# Redesigning a minibinder for the ATP synthase delta subunit

The target is mitochondrial ATP synthase subunit delta from an unclassified Pseudogymnoascus.

Target sequence: MNSFRLARAALRVRAPAMKAPVQRRGYAEAVSDKIKLSLNLPHQKVYTSHDVVQVNIAAESGEMGLLAHHVPSIEQLKPGLIEVIEESAGSKQFFLSGGFAVMNPNSVLSINAVEGYPLEDFSVEAVRSQLAESQKVASGNGSAHEIAEANIEIEVLESLQAALK

Starting binder: SEYRKKFYINMLKNIFEDYFQIYDIDDFDDDELKKLYKELKKERKKDPILFLKIFYRFLKLLYEKNDDPETKKFLKLLLKLFEKFLKEFQ

Predicted complex (target, then binder):
Amino acid sequence: MNSFRLARAALRVRAPAMKAPVQRRGYAEAVSDKIKLSLNLPHQKVYTSHDVVQVNIAAESGEMGLLAHHVPSIEQLKPGLIEVIEESAGSKQFFLSGGFAVMNPNSVLSINAVEGYPLEDFSVEAVRSQLAESQKVASGNGSAHEIAEANIEIEVLESLQAALK
Amino acid sequence: SEYRKKFYINMLKNIFEDYFQIYDIDDFDDDELKKLYKELKKERKKDPILFLKIFYRFLKLLYEKNDDPETKKFLKLLLKLFEKFLKEFQ
């Protein structure tokens, strides 16, 4: 028999094992309908094993909502918004410039972003001003590289502007 | 690029910390898995390249020794992600 227990802790953490046999702590933890979210930025851990109801992400495969008991998966993130929905505190939005969302077994979600900020850290006026500047560069006399970068910035800034309304 | 490599290294360290570090050494009933797990905890702050090599071996051994279909499917996804990043270090 090649069965070794990855071990019993792994079984306890995985979603199907939420109904694990008879442990005192298992009664409360095994019924959780929450995601354990860790949101990691290059210089900051925004959340560490934080209980949330749902996380909405902008993945390359499409926009999707992640709930507890979502099948294990790996999604590459597009530049865009994620939304973290908590049971009592409501929702909080972050703008991420890219990264990966790894849904581990047992509803453990690890998000690692290239860069990111809470949506509230953005100024509507600053976004509007930067968008106008990028549009000017995109329609100007710059190199093909500079124009292409400006068009990427425009797409990102338009998404931010829409979210800030 | 060095920025991209740093991101991948940090991401894999975070995945280890976010999910795999919740286990105790005694949760592994295979001696080689226990050894690799100890090495992972030792090396994650010292030698990033060695950490990645050990983590890859750990994941492969976990995949080989695990008999739960959902866990094996997840480990295979994680191994594919890992192999994609290892090409960046060649």
């Amino acid at each position: 028999m090649n069965s070794f227990r990855l071990a019993r802790a792994a079984l306890r953490v995985r979603a199907p094992a939420m109904k694990a046999p008879v442990q005192r702590r298992g009664y409360a933890e095994a019924v959780s309908d929450k995601i354990k979210l860790s949101l990691n930025l290059p210089h900051q851990k925004v959340y560490t094993s934080h209980d949330v109801v749902q996380v909405n992400i902008a993945a390359e495969s499409g926009e999707m909502g992640l709930l507890a008991h979502h099948v294990p998966s790996i999604e590459q993130l597009k530049p865009g918004l994620i939304e973290v929905i908590e049971e009592s505190a409501g929702s909080k939005q972050f703008f991420l410039s890219g990264g990966f969302a790894v849904m581990n077994p047992n509803s453990v979600l690890s998000i690692n972003a290239v860069e990111g900020y809470p949506l509230e850290d953005f100024s509507v006026e600053a976004v509007r001003s930067q968008l106008a500047e990028s549009q000017k560069v995109a329609s100007g006399n710059g190199s093909a590289h500079e124009i292409a970068e400006a068009n990427i910035e425009i797409e990102v800034l338009e998404s931010l502007q829409a979210a800030l309304k | 690029s060095e920025y991209r490599k740093k991101f991948y290294i940090n991401m894999l360290k975070n995945i280890f910390e976010d999910y795999f570090q919740i286990y105790d050494i005694d949760d592994f009933d295979d001696d080689e898995l226990k050894k690799l797990y100890k090495e992972l905890k030792k090396e994650r702050k010292k030698d990033p390249i060695l950490f990645l090599k050990i983590f890859y071996r750990f994941l492969k051994l976990l995949y080989e020794k695990n008999d739960d279909p959902e866990t094996k499917k997840f480990l295979k996804l994680l191994l594919k992600l890992f192999e994609k990043f290892l090409k960046e270090f060649q």

Every structure and binding change here is a computer prediction, not a measurement.

## Helix 1 and nearby positions

What does p.Arg4Met + p.Asp31Glu do? Neither binder residue, Arg4 in helix 1 or Asp31 in helix 2, has a steady target contact.

Result: Predicted affinity rises, and this variant becomes the baseline. Met4 grazes target Val114, Glu31 makes no lasting contact, and the binder shifts. Methionine may suit that nonpolar neighbour better than arginine, but neither replacement is tested alone.

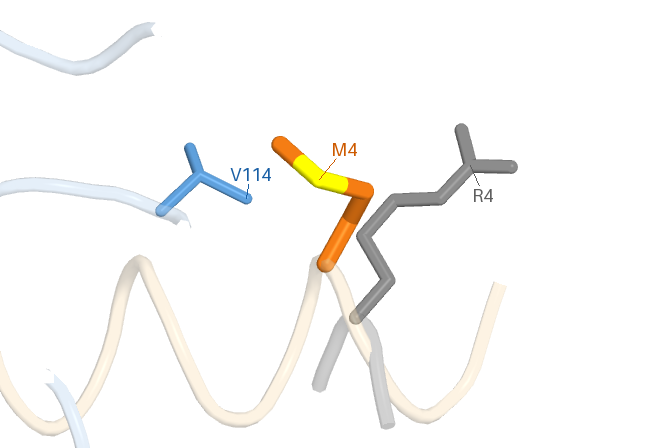
The p.Arg4Met replacement near target Val114, with the old side chain gray, the new one orange and target residues blue. These views use one predicted model apiece and draw its polar contacts as dashes; the text follows the consensus of the predictions, so the two can differ.

How does p.Met11Ala + p.Asp18His fare? In helix 1, Met11 rests against target Phe100 and Asn112, while Asp18 hydrogen-bonds to target Ser110.

Result: Predicted affinity falls sharply, and the baseline stays. The binder cannot be placed reliably, so its new contacts are unknown. Lost nonpolar bulk, a disrupted hydrogen bond or both could be responsible.

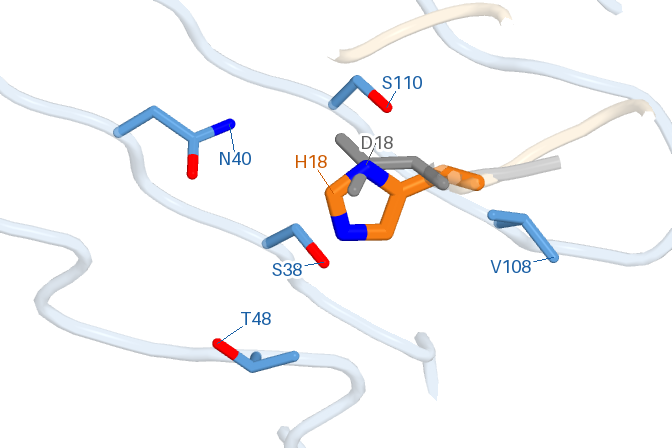
The p.Asp18His replacement, overlaid on the baseline pose, with target Ser38, Asn40 and Ser110.

What about p.Ile22Val? Binder Ile22 lies in the loop after helix 1, with no consistent target contact.

Result: Predicted affinity rises, and Val22 joins Met4 and Glu31 in the baseline. Valine makes no steady contact either, but the pose moves and binder Tyr19 gains hydrogen bonds to the backbone of target Val102 and Val108. The benefit is probably indirect, through how helix 1 is seated.

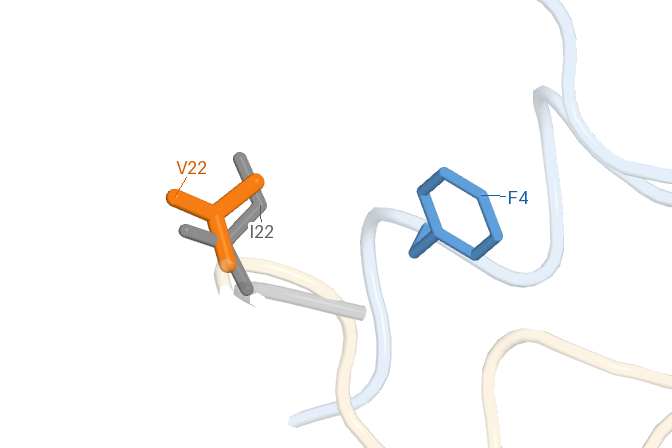
The p.Ile22Val replacement with target Phe4.

What follows from p.Asp18Ser? In the baseline, binder Asp18 hydrogen-bonds to target Ser38 and Ser110.

Result: Predicted affinity falls, so Asp18 stays. The new serine only brushes those residues, and the binder moves, with its Tyr23 losing target Pro16 and Ala17. Serine is probably too short to replace a carboxylate that accepts bonds from two hydroxyls.

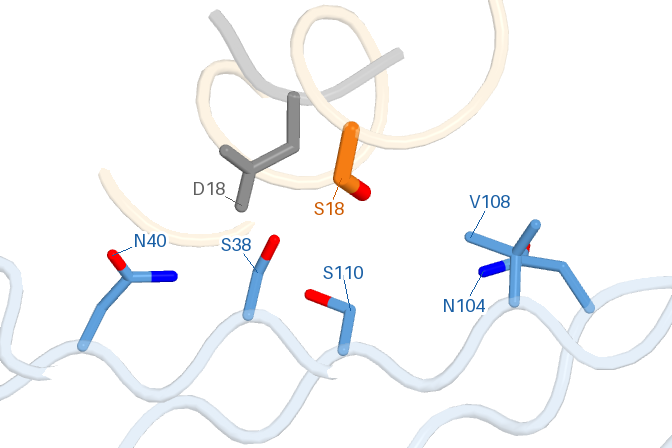
The p.Asp18Ser replacement with target Ser38, Asn40 and Ser110.

How does p.Tyr19Leu compare? Tyr19 in helix 1 lies against target Asn104 and hydrogen-bonds to the backbone of target Val102, Val108 and Ser110.

Result: The variant is set aside because predicted affinity falls. Leu19 just reaches target Asn104, and the shifted binder loses the salt bridge from its Glu17 to target Lys45. This pocket seems to need tyrosine's long ring and hydroxyl, both absent from leucine.

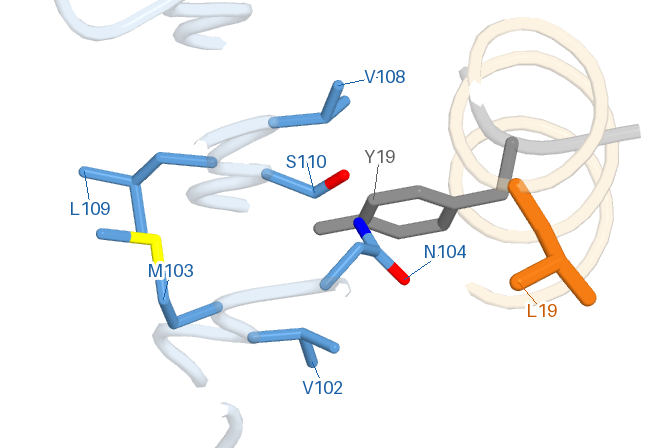
The p.Tyr19Leu replacement with target Val102, Asn104, Val108 and Ser110.

## Helix 4 and the loop before it

What happens with p.Leu77Gln? Leu77 in helix 4 covers target Pro72, Ser73 and Ile74.

Result: Predicted affinity falls, and leucine is retained. Gln77 keeps only target Ile74, and the pose shifts. A polar amide is likely a poor match for this largely nonpolar patch.

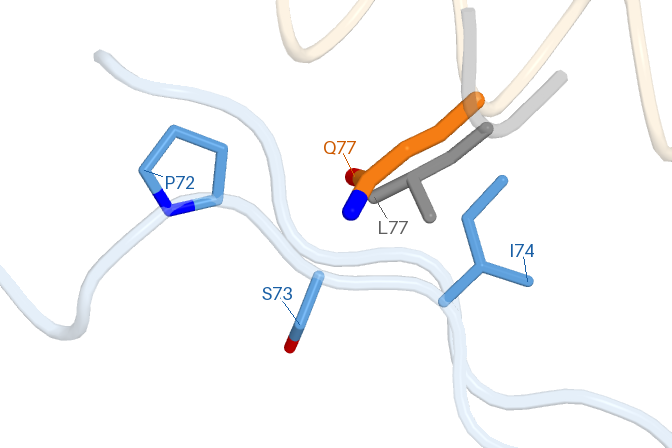
The p.Leu77Gln replacement with target Pro72, Ser73 and Ile74.

What is the effect of p.Asn66Thr? Binder Asn66, in the loop before helix 4, hydrogen-bonds to the backbone of target Ala15 and Pro16.

Result: Predicted affinity holds about level, leaving the baseline unchanged. Thr66 has only faint contact with those residues. The lost bonds apparently add little, perhaps because water can satisfy a target loop equally well.

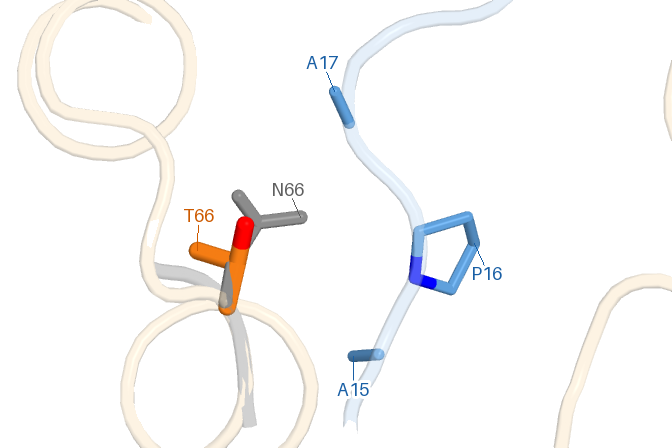
The p.Asn66Thr replacement with target Ala15, Pro16 and Ala17.

## Helix 1, its adjoining loop and helix 4

What does p.Asp18Ser + p.Thr71Leu bring? Binder Asp18 bonds to the two target serines. Thr71 in helix 4 touches target Ala17 and Met18, hydrogen-bonding to the latter's backbone.

Result: Predicted affinity falls, and neither replacement is kept. Both positions lose their hydrogen bonds, and Leu71 only skims target Leu6 and Pro105. Since p.Asp18Ser alone gives a similar decline, the leucine's contribution is unclear.

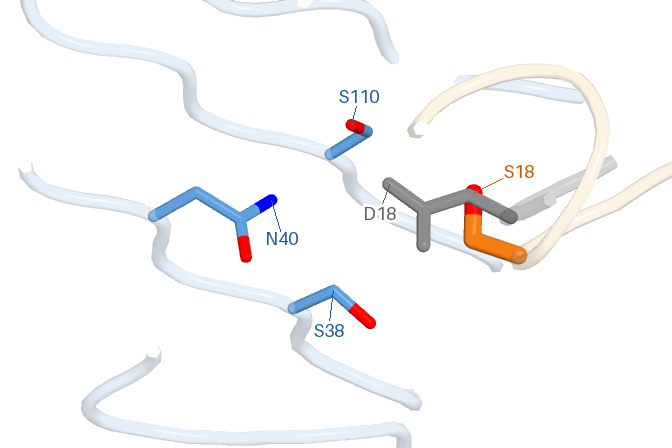
The variant's p.Asp18Ser replacement with target Ser38, Asn40 and Ser110.

And p.Lys13Gln + p.Tyr19Leu? Lys13 in helix 1 has no stable target partner, while binder Tyr19 bonds to the target's strand backbone.

Result: Predicted affinity falls, and the baseline stands. Gln13 finds no partner either, and Leu19 lightly touches target Asn104 and Pro105. The outcome resembles p.Tyr19Leu alone, so the missing tyrosine probably explains it.

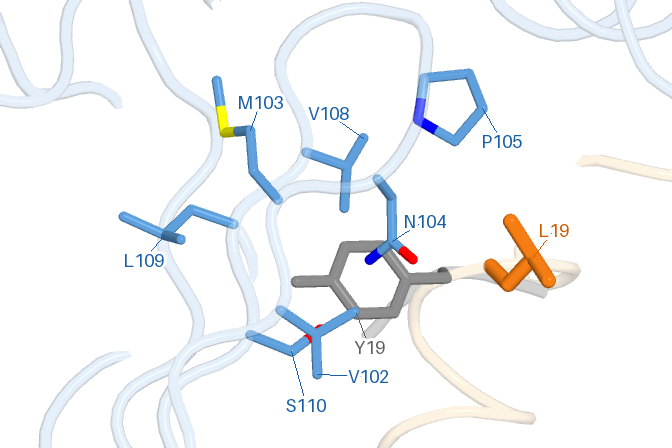
The variant's p.Tyr19Leu replacement with target Val102, Asn104, Val108 and Ser110.

How does p.Asp18Ser + p.Leu77Gln turn out? Binder Asp18 engages target Ser38 and Ser110, and binder Leu77 lies over target Pro72 to Ile74.

Result: Predicted affinity falls steeply, further than with either replacement alone, and the pair is dropped. Ser18 loses the hydrogen bonds, Gln77 holds only target Ile74, and binder Tyr19 loses its bonds to target Val102 and Val108. Weakening both helices at once seems to compound the cost.

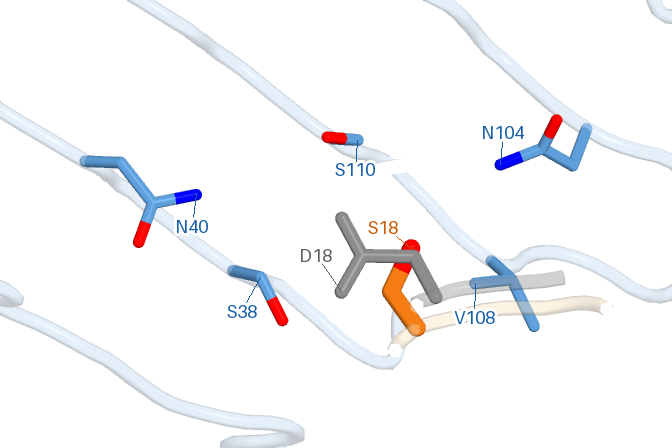
The variant's p.Asp18Ser replacement with target Ser38, Asn40 and Ser110.

What comes of p.Ile25Asp? Binder Ile25, in the loop after helix 1, has no regular contact with the target.

Result: Predicted affinity is essentially unchanged, and the baseline keeps isoleucine. Asp25 also stays clear of the target, which probably explains why the added charge is tolerated.

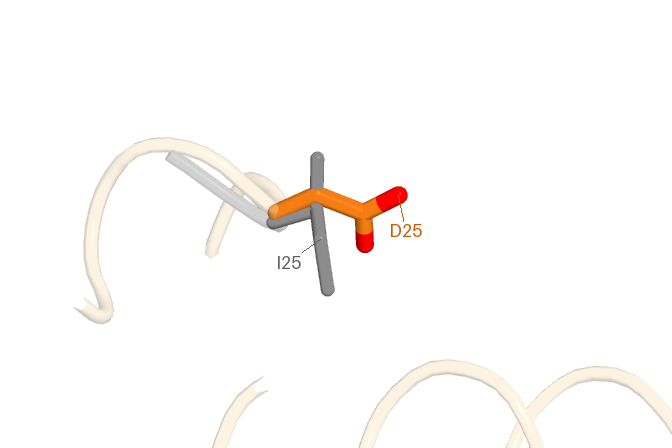
The p.Ile25Asp replacement, with no target residue near enough to draw.

Where does p.Asp18Ser + p.Gln21Met lead? Binder Asp18 bonds to the target serines, whereas Gln21, just past helix 1, touches nothing on the target consistently.

Result: Predicted affinity falls, so the baseline remains. Ser18 again makes only weak contacts, and Met21 makes no steady ones. Losing the aspartate is likely enough to account for this.

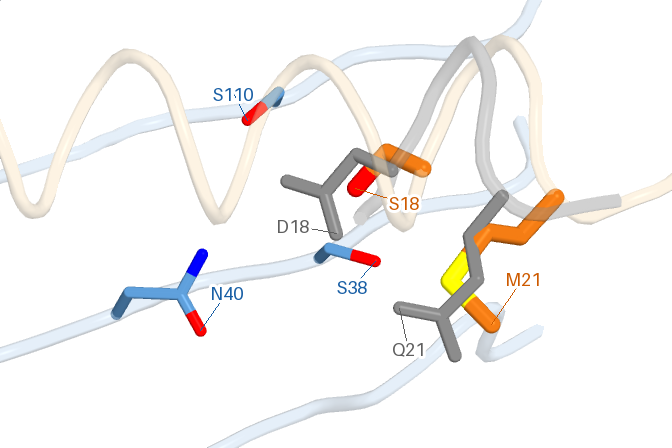
The p.Asp18Ser + p.Gln21Met variant with target Ser38, Asn40 and Ser110.

## Side chains around the target's strands

What does p.Met11Ile do? Binder Met11 sits against target Phe100 and Asn112.

Result: There is a large fall in predicted affinity, and methionine stays. Ile11 touches the same residues, though binder Met4 loses target Val114. The contacts hardly explain so large a change; a rigid, branched side chain may fit less well than flexible methionine.

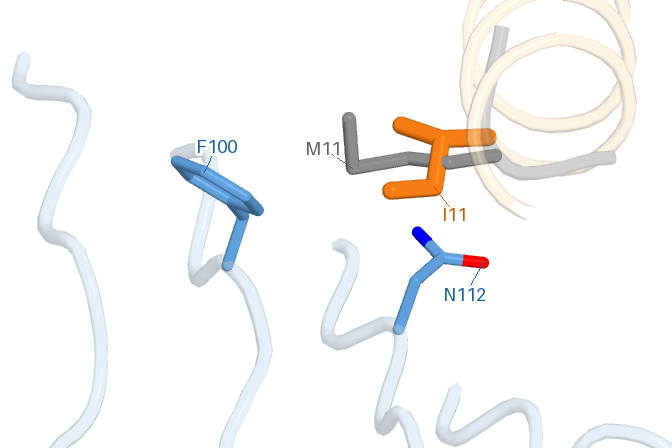
The p.Met11Ile replacement with target Phe100 and Asn112.

How about p.Phe74Ile? Phe74 in helix 4 spans target Met18, Pro72 and Val102 through Pro105.

Result: Predicted affinity falls heavily, and the variant is discarded. The binder's new isoleucine reaches only target Pro72 and Pro105, and binder Tyr19 loses its bond to target Ser110. The broad ring probably fills a space that a smaller nonpolar group cannot.

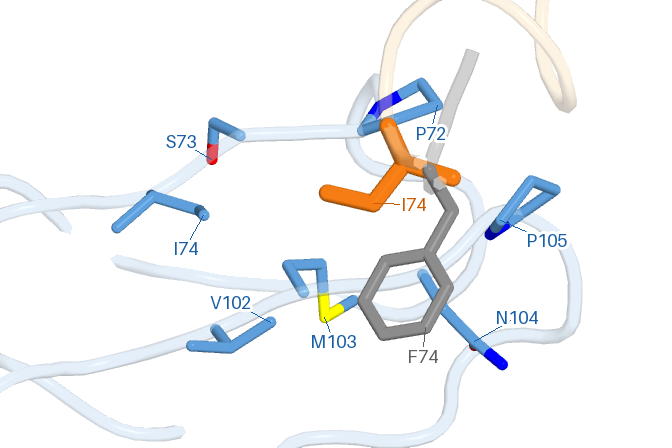
The p.Phe74Ile replacement with target Pro72 and Val102 through Pro105.

What happens under p.Gln21Met + p.Leu77Gln? Binder Gln21 lacks a steady partner, while binder Leu77 covers target Pro72 to Ile74.

Result: The baseline stays, as predicted affinity falls sharply. Met21 gains no lasting contact, Gln77 retains only target Ile74, and the pose moves. The decline exceeds that of p.Leu77Gln alone, suggesting a cost from Met21 in this pairing that the contacts do not explain.

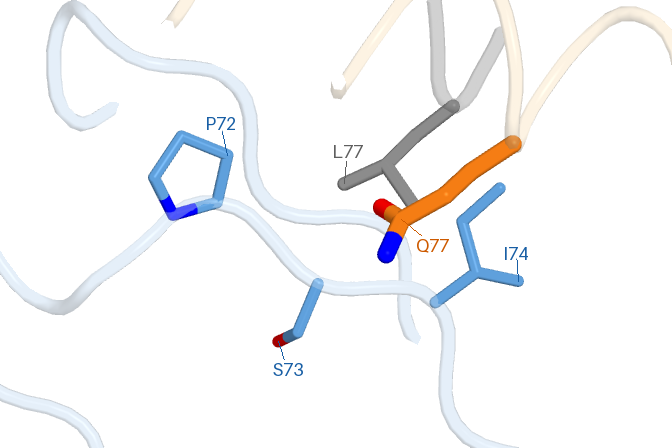
The variant's p.Leu77Gln replacement with target Pro72, Ser73 and Ile74.

What does p.Ile15Val change? Ile15 in helix 1 only grazes target Val102.

Result: Predicted affinity falls by a wide margin, so isoleucine is kept. Val15 has no steady target contact, and as the binder shifts, its Asp68 and Thr71 let go of target Ala17. Isoleucine's extra carbon may support the packing that positions the interface.

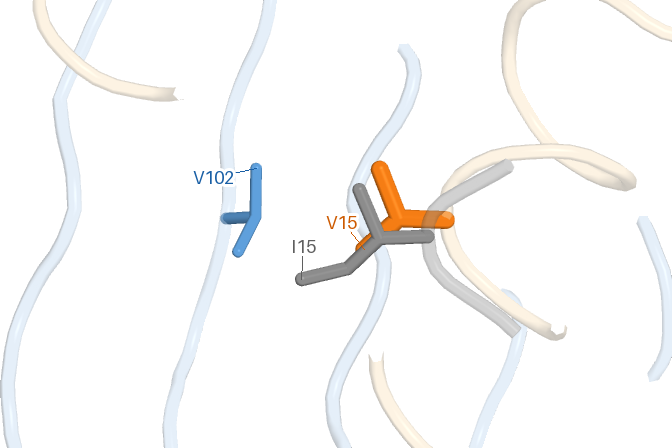
The p.Ile15Val replacement with target Val102.

## What this target wants

The best design carries p.Arg4Met + p.Ile22Val + p.Asp31Glu. Its predicted affinity exceeds the starting binder's, and its interface is confidently modelled.

Final binder: SEYMKKFYINMLKNIFEDYFQVYDIDDFDDEELKKLYKELKKERKKDPILFLKIFYRFLKLLYEKNDDPETKKFLKLLLKLFEKFLKEFQ

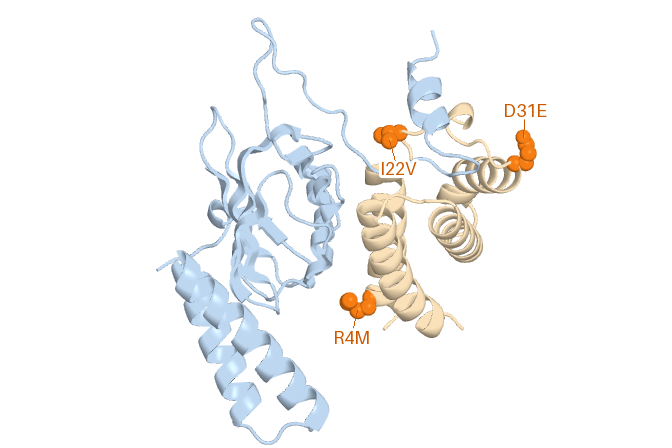
The final complex, with the target pale blue, the binder pale orange and side chains that differ from the start as orange spheres.

The predictions favor a binder that lays helices 1 and 4 across the target's strands. Helix 1 does best with flexible Met11 against target Phe100, Ile15 near target Val102, the Asp18 carboxylate between target Ser38 and Ser110, and Tyr19 reaching the strand backbone. Helix 4 does best with aromatic Phe74 over target Val102 to Pro105 and nonpolar Leu77 on target Pro72 to Ile74. Binder Phe7, Leu81 and Phe85 also surround target Phe100, though they are untested.

Binder positions 25 and 66 tolerate the replacements tried, and the smaller valine is preferred at 22. The predictions argue against branching at 11, shortening 15 or 18, removing the ring at 19 or 74, and making 77 polar.